Fitting a nanobody to a Rhizobium DUF982 protein

The surface this nanobody covers is mostly helical: a patch of alanine, leucine and isoleucine bordered by charged side chains, with loops from both ends of the chain alongside. It belongs to a DUF982 domain-containing protein from Rhizobium. All structures and binding outcomes here are a model's in silico predictions, not measurements.

Target sequence: MPTEIWQTPIEIAVGGGDHFKSVKNSREALATLMTCWPEKGGKSFAIAKRACMKSLSGEAEHAAAARAFLEAAIEVGILRS

Starting nanobody: QVQLQESGGGLVQAGGSLRLSCAASGRPLSDFITGWYRQAPGKEREFVATIFFSGRLYYADSVKGRFTISRDNAKNTVYLQMNSLKPEDTAVYYCAAWGIDKTPYTGRFVFQEYWGQGTQVTVSS

Folding the sequences together gives this model.
């Protein structure tokens, strides 16, 4: 299966807002959720992790992972606008 | 294309209520995350309330119990009911929408972000 690529990356603030990260696929989204998410107890965070893992395993569509990641970014206020 | 038009702002005394409306044209808002943000003079834009893709509601702590976000799909309109208003709620309120769409020819996904022009809410003491 070819590498999933989101045509428009989702950009988020990391490191307390002094750095931005451009997230282009479910693999990068999952890595970001696991390593640099500011608050890991939220409902959208948990859903996004699961959706990204299912997308990488082929159990869910890539669009579902992108939507869940977007929700998680909004939930913790790090979406670059 | 989506265009967002806020209305319902104005001047109200503390303790009062207002309902903001955000009418969308072009696409159904049910396909988007929709929400309200606000910006007071000299401050950064701050989160107020969101309806996620599933319909789940999420609020900033500062407005919980006082503000209610809702959507009327038939009117393609998102509302913010603001009760028990305080002077610190004074701001320009913005409607926003975010979505993930599939392009028709490539099957790739496009992140989309739309904002309204804002509506002024002023709460006097």
């Amino acid at each position: 299966m070819p590498t999933e690529i989101w045509q428009t990356p989702i950009e988020i603030a990391v490191g307390g807002g002094d750095h931005f990260k451009s997230v282009k696929n479910s693999r990068e989204a999952l890595a970001t959720l696991m390593t640099c998410w500011p608050e890991k107890g939220g409902k959208s965070f948990a859903i996004a992790k699961r959706a990204c893992m299912k997308s990488l395993s082929g159990e869910a569509e890539h669009a579902a992972a992108a939507r869940a990641f977007l929700e998680a970014a909004i939930e913790v206020g790090i979406l670059r606008s | 294309q989506v265009q967002l038009q806020e209305s319902g702002g104005g001047l109200v005394q503390a303790g009062g209520s207002l309902r903001l409306s955000c009418a969308a044209s072009g696409r159904p808002l049910s396909d988007f995350i929709t929400g309200w943000y606000r910006q007071a003079p000299g401050k950064e834009r701050e989160f107020v309330a969101t309806i996620f893709f599933s319909g789940r509601l999420y609020y900033a702590d500062s407005v919980k119990g006082r503000f209610t976000i809702s959507r009327d799909n038939a009117k393609n309109t998102v509302y913010l009911q603001m009760n028990s208003l305080k002077p610190e709620d004074t701001a320009v309120y913005y409607c926003a929408a975010w979505g993930i769409d599939k392009t028709p020819y490539t099957g790739r996904f496009v992140f989309q972000e739309y904002w309204g022009q804002g509506t002024q809410v002023t709460v006097s003491s």

Numbering runs sequentially along each chain, with no antibody scheme. The nanobody's CDR1 and CDR2 loops sit near target Glu71 and Ile74, while CDR3 reaches from there to target Gln7. Each step mutates the running best, initially the starting nanobody. Mutated residues are always the nanobody's, and the residues they touch are the target's.

Step 1 puts tryptophan in place of Arg56 and isoleucine in place of Phe109. Arg56, in CDR2, makes a salt bridge to target Glu75 and a hydrogen bond to Ser44, while Phe109, in CDR3, rests on His62 and Ala63. Computed binding goes down. The model cannot place this variant reliably, but losing the charge pair is a plausible cost.

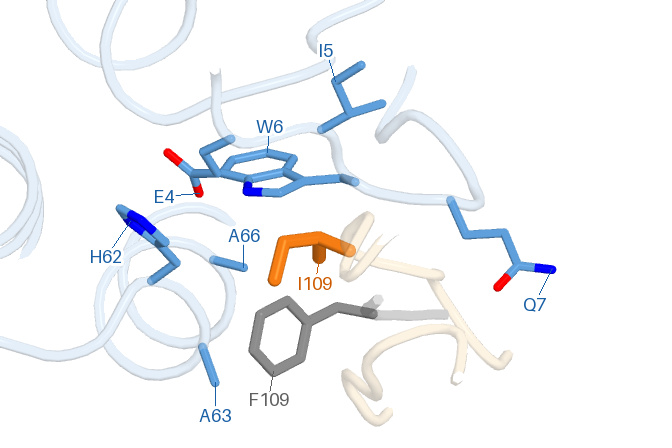
Isoleucine in place of Phe109, overlaid on the earlier pose near target His62 and Ala63, with the old side chain gray, the new one orange and target residues blue. Only one of the repeated predictions is pictured each time, with dashes for its possible hydrogen bonds; the text goes by what most predictions agree on, which may be fewer bonds.

Step 2 tries leucine in place of both Phe52 and Phe111. The first ring, in CDR2, covers target Glu71, Ile74 and Glu75; the second, in CDR3, meets Thr8, Ile10 and Leu70. The variant scores below the start, with no dependable structure. Leucine is still hydrophobic, so ring size or flatness may matter at one or both sites.

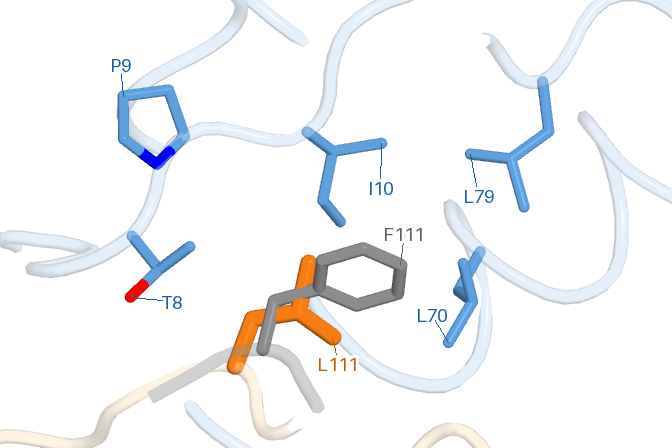
Leucine in place of Phe111, near target Thr8, Ile10 and Leu70.

Step 3 brings valine in place of Thr50, a CDR2 residue against target Ile74, and phenylalanine in place of Ile100, a CDR3 residue on Ala66, Arg67 and Leu70. Computed binding goes up, and both mutations enter the running best. Phe100 keeps those partners and adds target Ile10, while Val50 only grazes Ile74. The longer reach or the removal of a hydroxyl beside a hydrophobic patch could help, but the two cannot be separated.

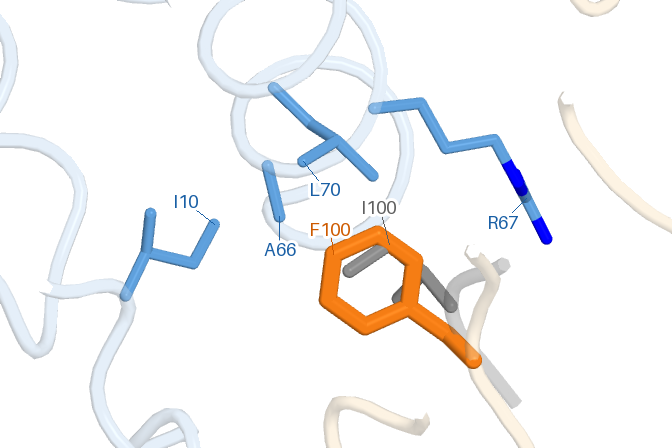
Phenylalanine in place of Ile100, among target Ile10, Ala66, Arg67 and Leu70.

Step 4 changes CDR3 neighbors, with isoleucine in place of Arg108 and serine in place of Phe109. Arg108 brushes target Ile5 and Gln7. Phe109 now lies against Trp6, His62, Ala63 and Ala66, and its backbone hydrogen-bonds to that of Gln7. The pair underperforms in silico. Ile108 settles against Gln7, but Ser109 makes only glancing contacts and loses the backbone bond, suggesting that a small polar residue holds this spot poorly.

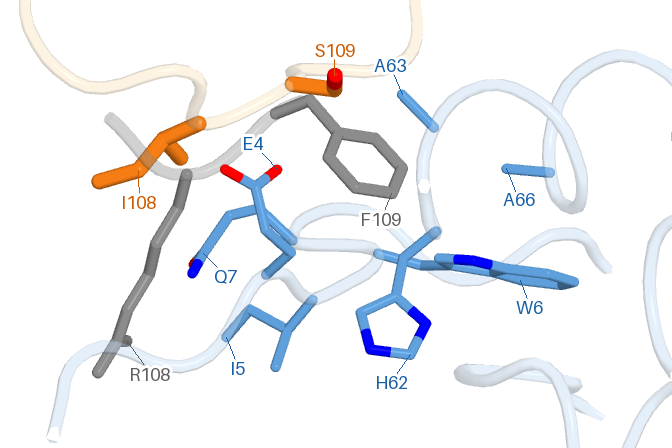
Isoleucine in place of Arg108 and serine in place of Phe109, near target Trp6, Gln7 and Ala63.

In step 5, methionine goes in place of Phe52, the ring over target Glu71, Ile74 and Glu75, and leucine in place of Gly99, which skims Leu70. This scores below the running best. Met52 loses Ile74, and Leu99 finds no lasting partner. The nanobody's Phe100 also trades its packing on target Arg67 and Leu70 for contact with Trp6 and a backbone hydrogen bond to Arg67, so replacing the glycine may reshape CDR3.

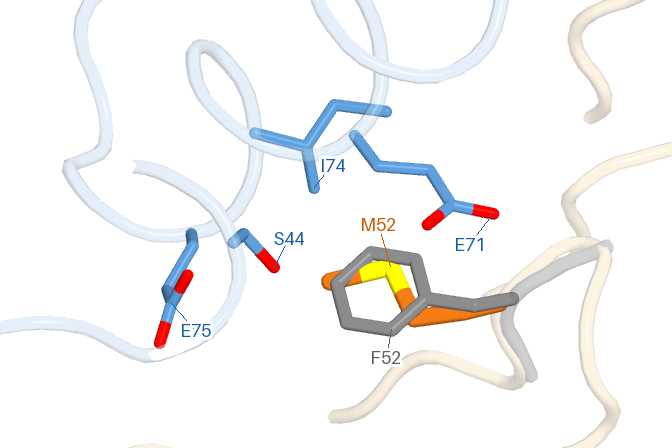
Methionine in place of Phe52, beside target Glu71, Ile74 and Glu75.

Step 6 puts arginine in place of Ile33 and asparagine in place of Phe53. From CDR1, Ile33 touches target Leu70, Glu71 and Ile74; from CDR2, Phe53 leans on Arg67, Leu70 and Glu71. Computed binding goes down sharply, and no convincing complex emerges. Both replacements are polar, probably a poor match for the helix's hydrophobic center.

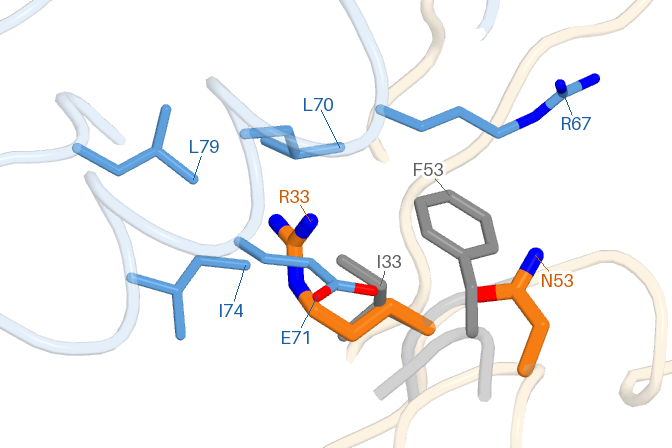
Arginine in place of Ile33 and asparagine in place of Phe53, overlaid on the earlier pose near target Leu70, Glu71 and Ile74.

Step 7 tests phenylalanine in place of Ile33, over target Leu70, Glu71 and Ile74, with alanine in place of Phe111, which meets Thr8, Ile10 and Leu70. The design scores far below the running best, and its placement is uncertain. A ring might crowd position 33, while alanine would remove most of the packing surface at 111.

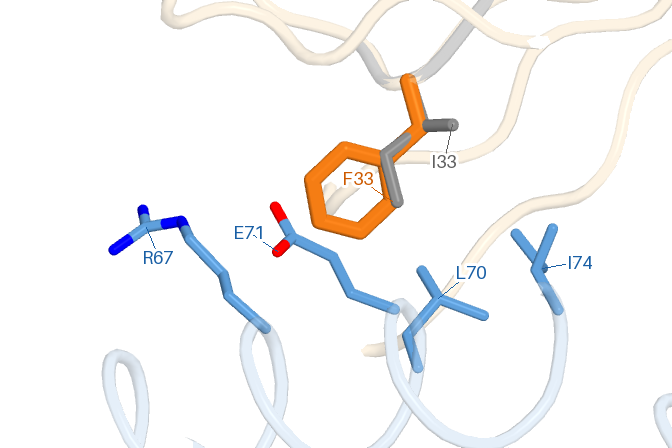
Phenylalanine in place of Ile33, overlaid on the earlier pose beside target Leu70, Glu71 and Ile74.

Step 8 has proline in place of Trp98 and tyrosine in place of Thr103, both in CDR3. Trp98 covers target Ile74 and Leu79, whereas Thr103 has no consistent partner. The variant underperforms heavily in silico. There are no trustworthy contacts to inspect, though proline would remove a broad ring and could distort the base of the loop.

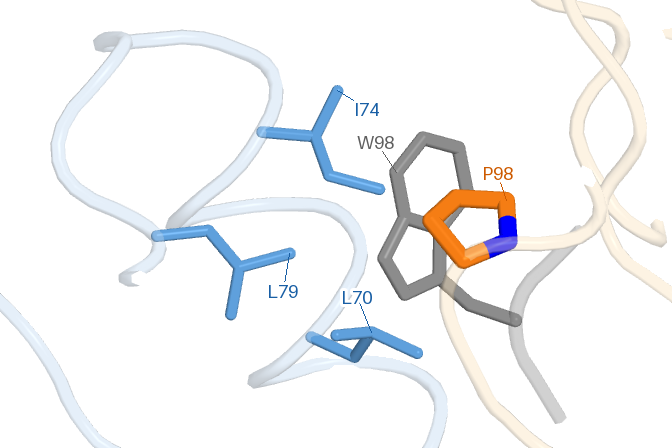
Proline in place of Trp98, near target Leu70, Ile74 and Leu79.

Step 9 puts tyrosine in place of Phe52 and arginine in place of Phe53, rings that together span the target helix from Arg67 to Glu75. Computed binding drops a long way, leaving the binding mode unresolved. Despite the nearby glutamates, an added hydroxyl and positive charge may not repay the cost of shedding water.

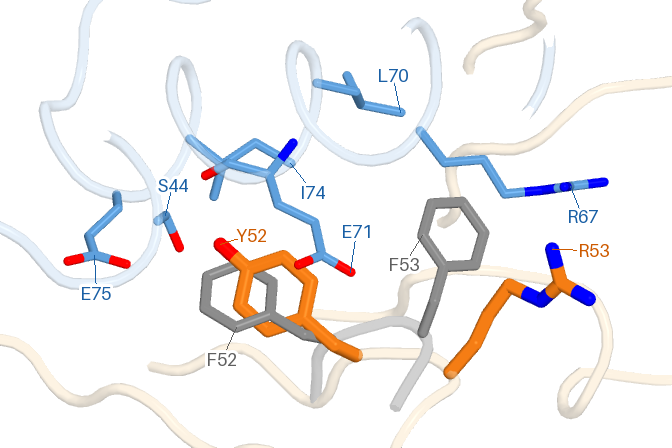
Tyrosine in place of Phe52 and arginine in place of Phe53, overlaid on the earlier pose near target Arg67, Glu71 and Glu75.

Step 10 uses lysine in place of both Arg56 and Arg108. Arg56 touches target Lys43 and bonds to Ser44 and Glu75, while Arg108 lightly meets Ile5 and Gln7. The result scores far below the running best, without a reliable pose. Since charge is preserved, the likelier loss is arginine's forked tip, which can bridge neighboring partners.

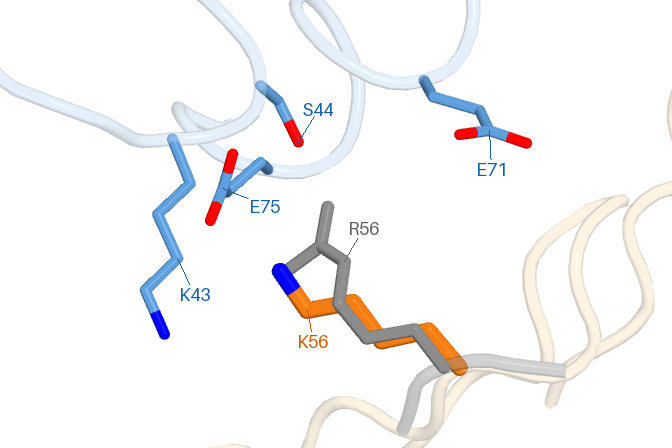
Lysine in place of Arg56, near target Lys43, Ser44, Glu71 and Glu75.

Step 11 combines aspartate in place of Phe53, which lies on target Arg67, Leu70 and Glu71, with tyrosine in place of Trp98, which lies on Ile74 and Leu79. It underperforms in silico by a wide margin and yields no clear arrangement. Aspartate would put a negative charge near target Glu71, though this step alone cannot assign the blame.

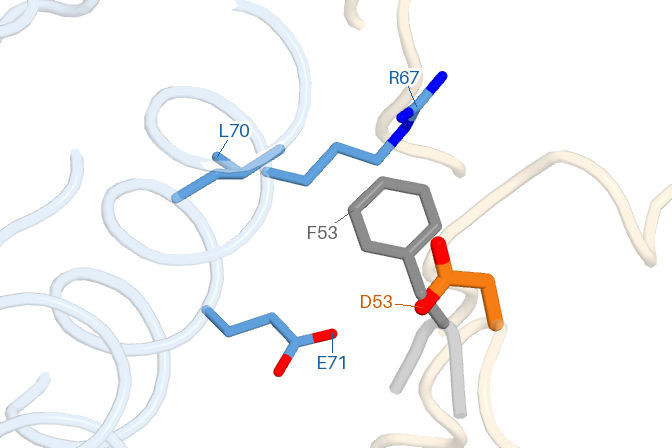
Aspartate in place of Phe53, overlaid on the earlier pose beside target Arg67, Leu70 and Glu71.

Step 12 sets isoleucine in place of Phe53 and tryptophan in place of Phe111. Both original rings touch target Leu70, one from the Glu71 side and one from the Ile10 side. Computed binding goes down steeply. The new contacts cannot be read, but both positions remain hydrophobic, which points toward a mismatch of shape.

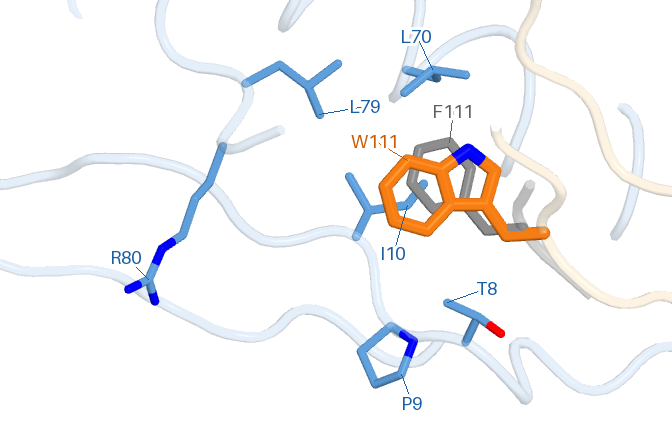
Tryptophan in place of Phe111, among target Thr8, Ile10, Leu70 and Leu79.

Step 13 pairs leucine in place of Phe52, over target Glu71, Ile74 and Glu75, with isoleucine in place of Glu113, a CDR3 residue against Ser81. This scores far below the running best and cannot be positioned with confidence. Leu52 also featured in step 2, which casts suspicion on it without isolating it.

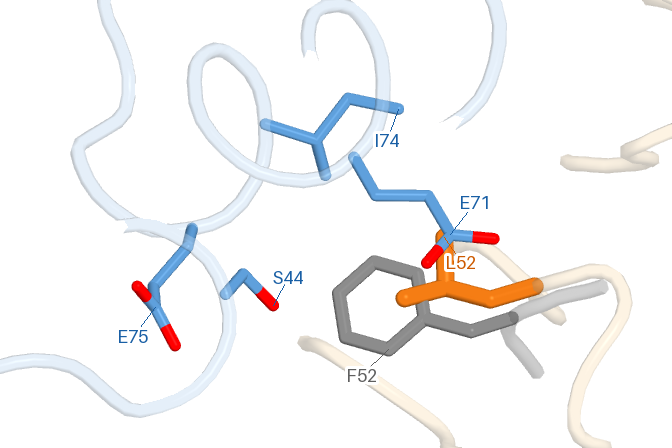
Leucine in place of Phe52, near target Glu71, Ile74 and Glu75.

Step 14 puts tyrosine in place of Phe52 and methionine in place of Trp98, replacing rings that share target Ile74. The variant strongly underperforms in silico, with no settled pose. The hydroxyl may fit poorly between the target's glutamates, or flexible methionine may cover Ile74 and Leu79 less well than a ring.

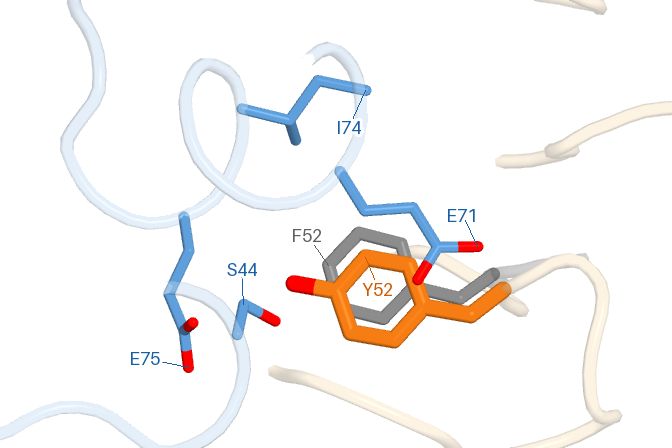
Tyrosine in place of Phe52, beside target Ser44, Glu71, Ile74 and Glu75.

Step 15 tries arginine in place of Phe52, between target Glu71 and Glu75, and isoleucine in place of Arg108, which grazes Ile5 and Gln7. Computed binding falls far below that of the running best, and the geometry is again uncertain. Arginine could in principle pair with the glutamates, but hydrophobic contact with target Ile74 may count for more.

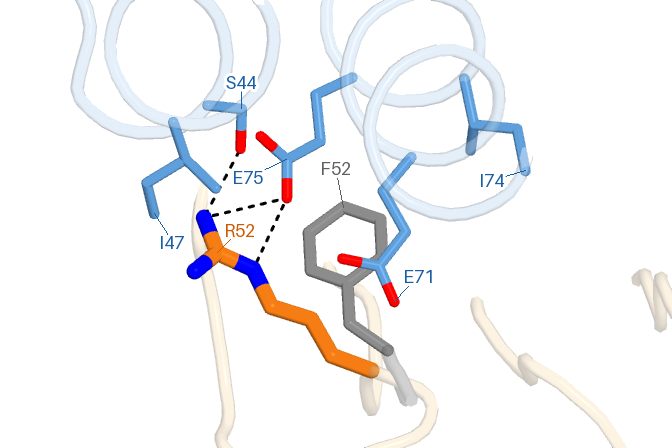
Arginine in place of Phe52, near target Ile47, Glu71, Ile74 and Glu75.

Step 16 puts isoleucine, the starting residue, in place of Phe100, and proline in place of Phe109. Phe100 contacts target Ile10, Ala66, Arg67 and Leu70, while Phe109 contacts Trp6, His62, Ala63 and Ala66. Computed binding goes up sharply, and both mutations are carried forward.

Ile100 exchanges Ile10 for Ala63 and adds a backbone hydrogen bond to Arg67. Pro109 keeps the old ring's partners and the backbone bond to Gln7. Elsewhere, the nanobody's Lys102 gains a salt bridge to target Glu61 and contact with Ala63, and its Thr103 reaches Gln7, although its Phe53 loses Leu70 and its Phe111 stops packing against Thr8. Proline's rigidity and the reduced bulk may together seat CDR3 more closely, but neither mutation can take sole credit.

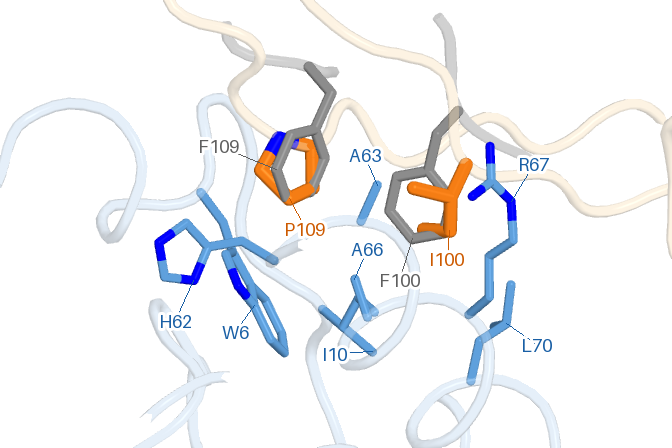
Isoleucine in place of Phe100 and proline in place of Phe109, near target Trp6, His62, Ala63, Ala66 and Arg67.

Step 17 introduces glycine in place of Trp98, now on target Leu70, Ile74 and Leu79, and threonine in place of Arg108, now against Ile5 and Gln7. The design scores far below the running best and has no credible pose. Glycine would leave that hydrophobic patch uncovered and loosen the loop, a likely part of the loss.

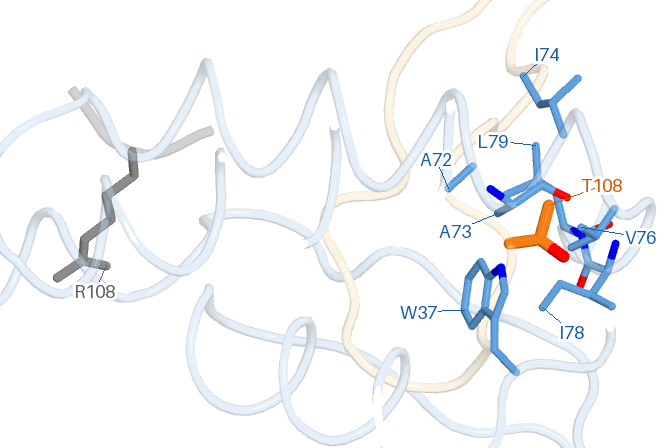
Threonine in place of Arg108, overlaid on the earlier pose, with target Trp37, Ile74, Val76 and Leu79 among the residues drawn.

Step 18 puts lysine in place of Tyr58, a CDR2 residue resting on target Glu75, and tyrosine in place of Trp98, over Leu70, Ile74 and Leu79. It outperforms the running best in silico, and both mutations stay. Tyr98 keeps the same partners, while Lys58 only brushes Glu75. The nanobody's Arg56 gains a salt bridge to target Glu71, and its Ile33 loses Leu70. Extra positive charge may suit this acidic edge, or the smaller ring may fit more easily. Tyrosine's acceptability here also makes Asp53 the likelier problem in step 11.

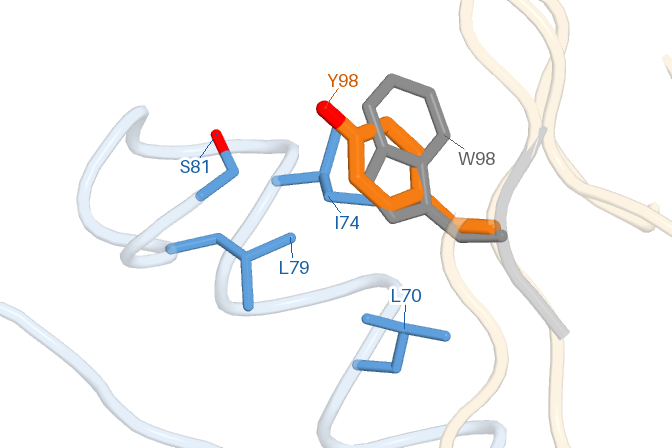
Tyrosine in place of Trp98, beside target Leu70, Ile74 and Leu79.

The step 18 design is the overall best, scoring far above the start with a confidently predicted interface. It has valine in place of Thr50, lysine in place of Tyr58, tyrosine in place of Trp98 and proline in place of Phe109.

Final nanobody: QVQLQESGGGLVQAGGSLRLSCAASGRPLSDFITGWYRQAPGKEREFVAVIFFSGRLKYADSVKGRFTISRDNAKNTVYLQMNSLKPEDTAVYYCAAYGIDKTPYTGRPVFQEYWGQGTQVTVSS

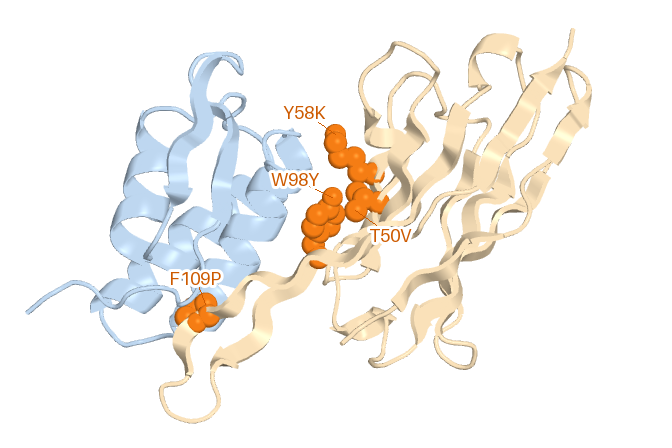
The whole final complex, with the target pale blue, the nanobody pale orange and side chains that differ from the start as orange spheres.

The predictions favor closely fitted hydrophobic cover for the target helix around Leu70 and Ile74. On the nanobody, that means isoleucine at 33, phenylalanine at 52, 53 and 111, and an aromatic ring at 98. Toward target Trp6 and Ala63, they favor the compact pairing of Ile100 and Pro109, with the CDR3 backbone hydrogen-bonded to target Gln7 and Thr8. Positive charge belongs at the rim, where the nanobody's Arg56 pairs with target Glu71 and Glu75, its Lys102 with Glu61, and its Arg108 with Glu4.

Because mutations come in pairs, the cautions are inferences. The predictions disfavor polar or charged side chains at nanobody positions 33, 52 and 53, hydrophobic substitutes of a different shape there or at 111, loss of the aromatic ring at 98, serine at 109, and replacement of Arg56, even by lysine.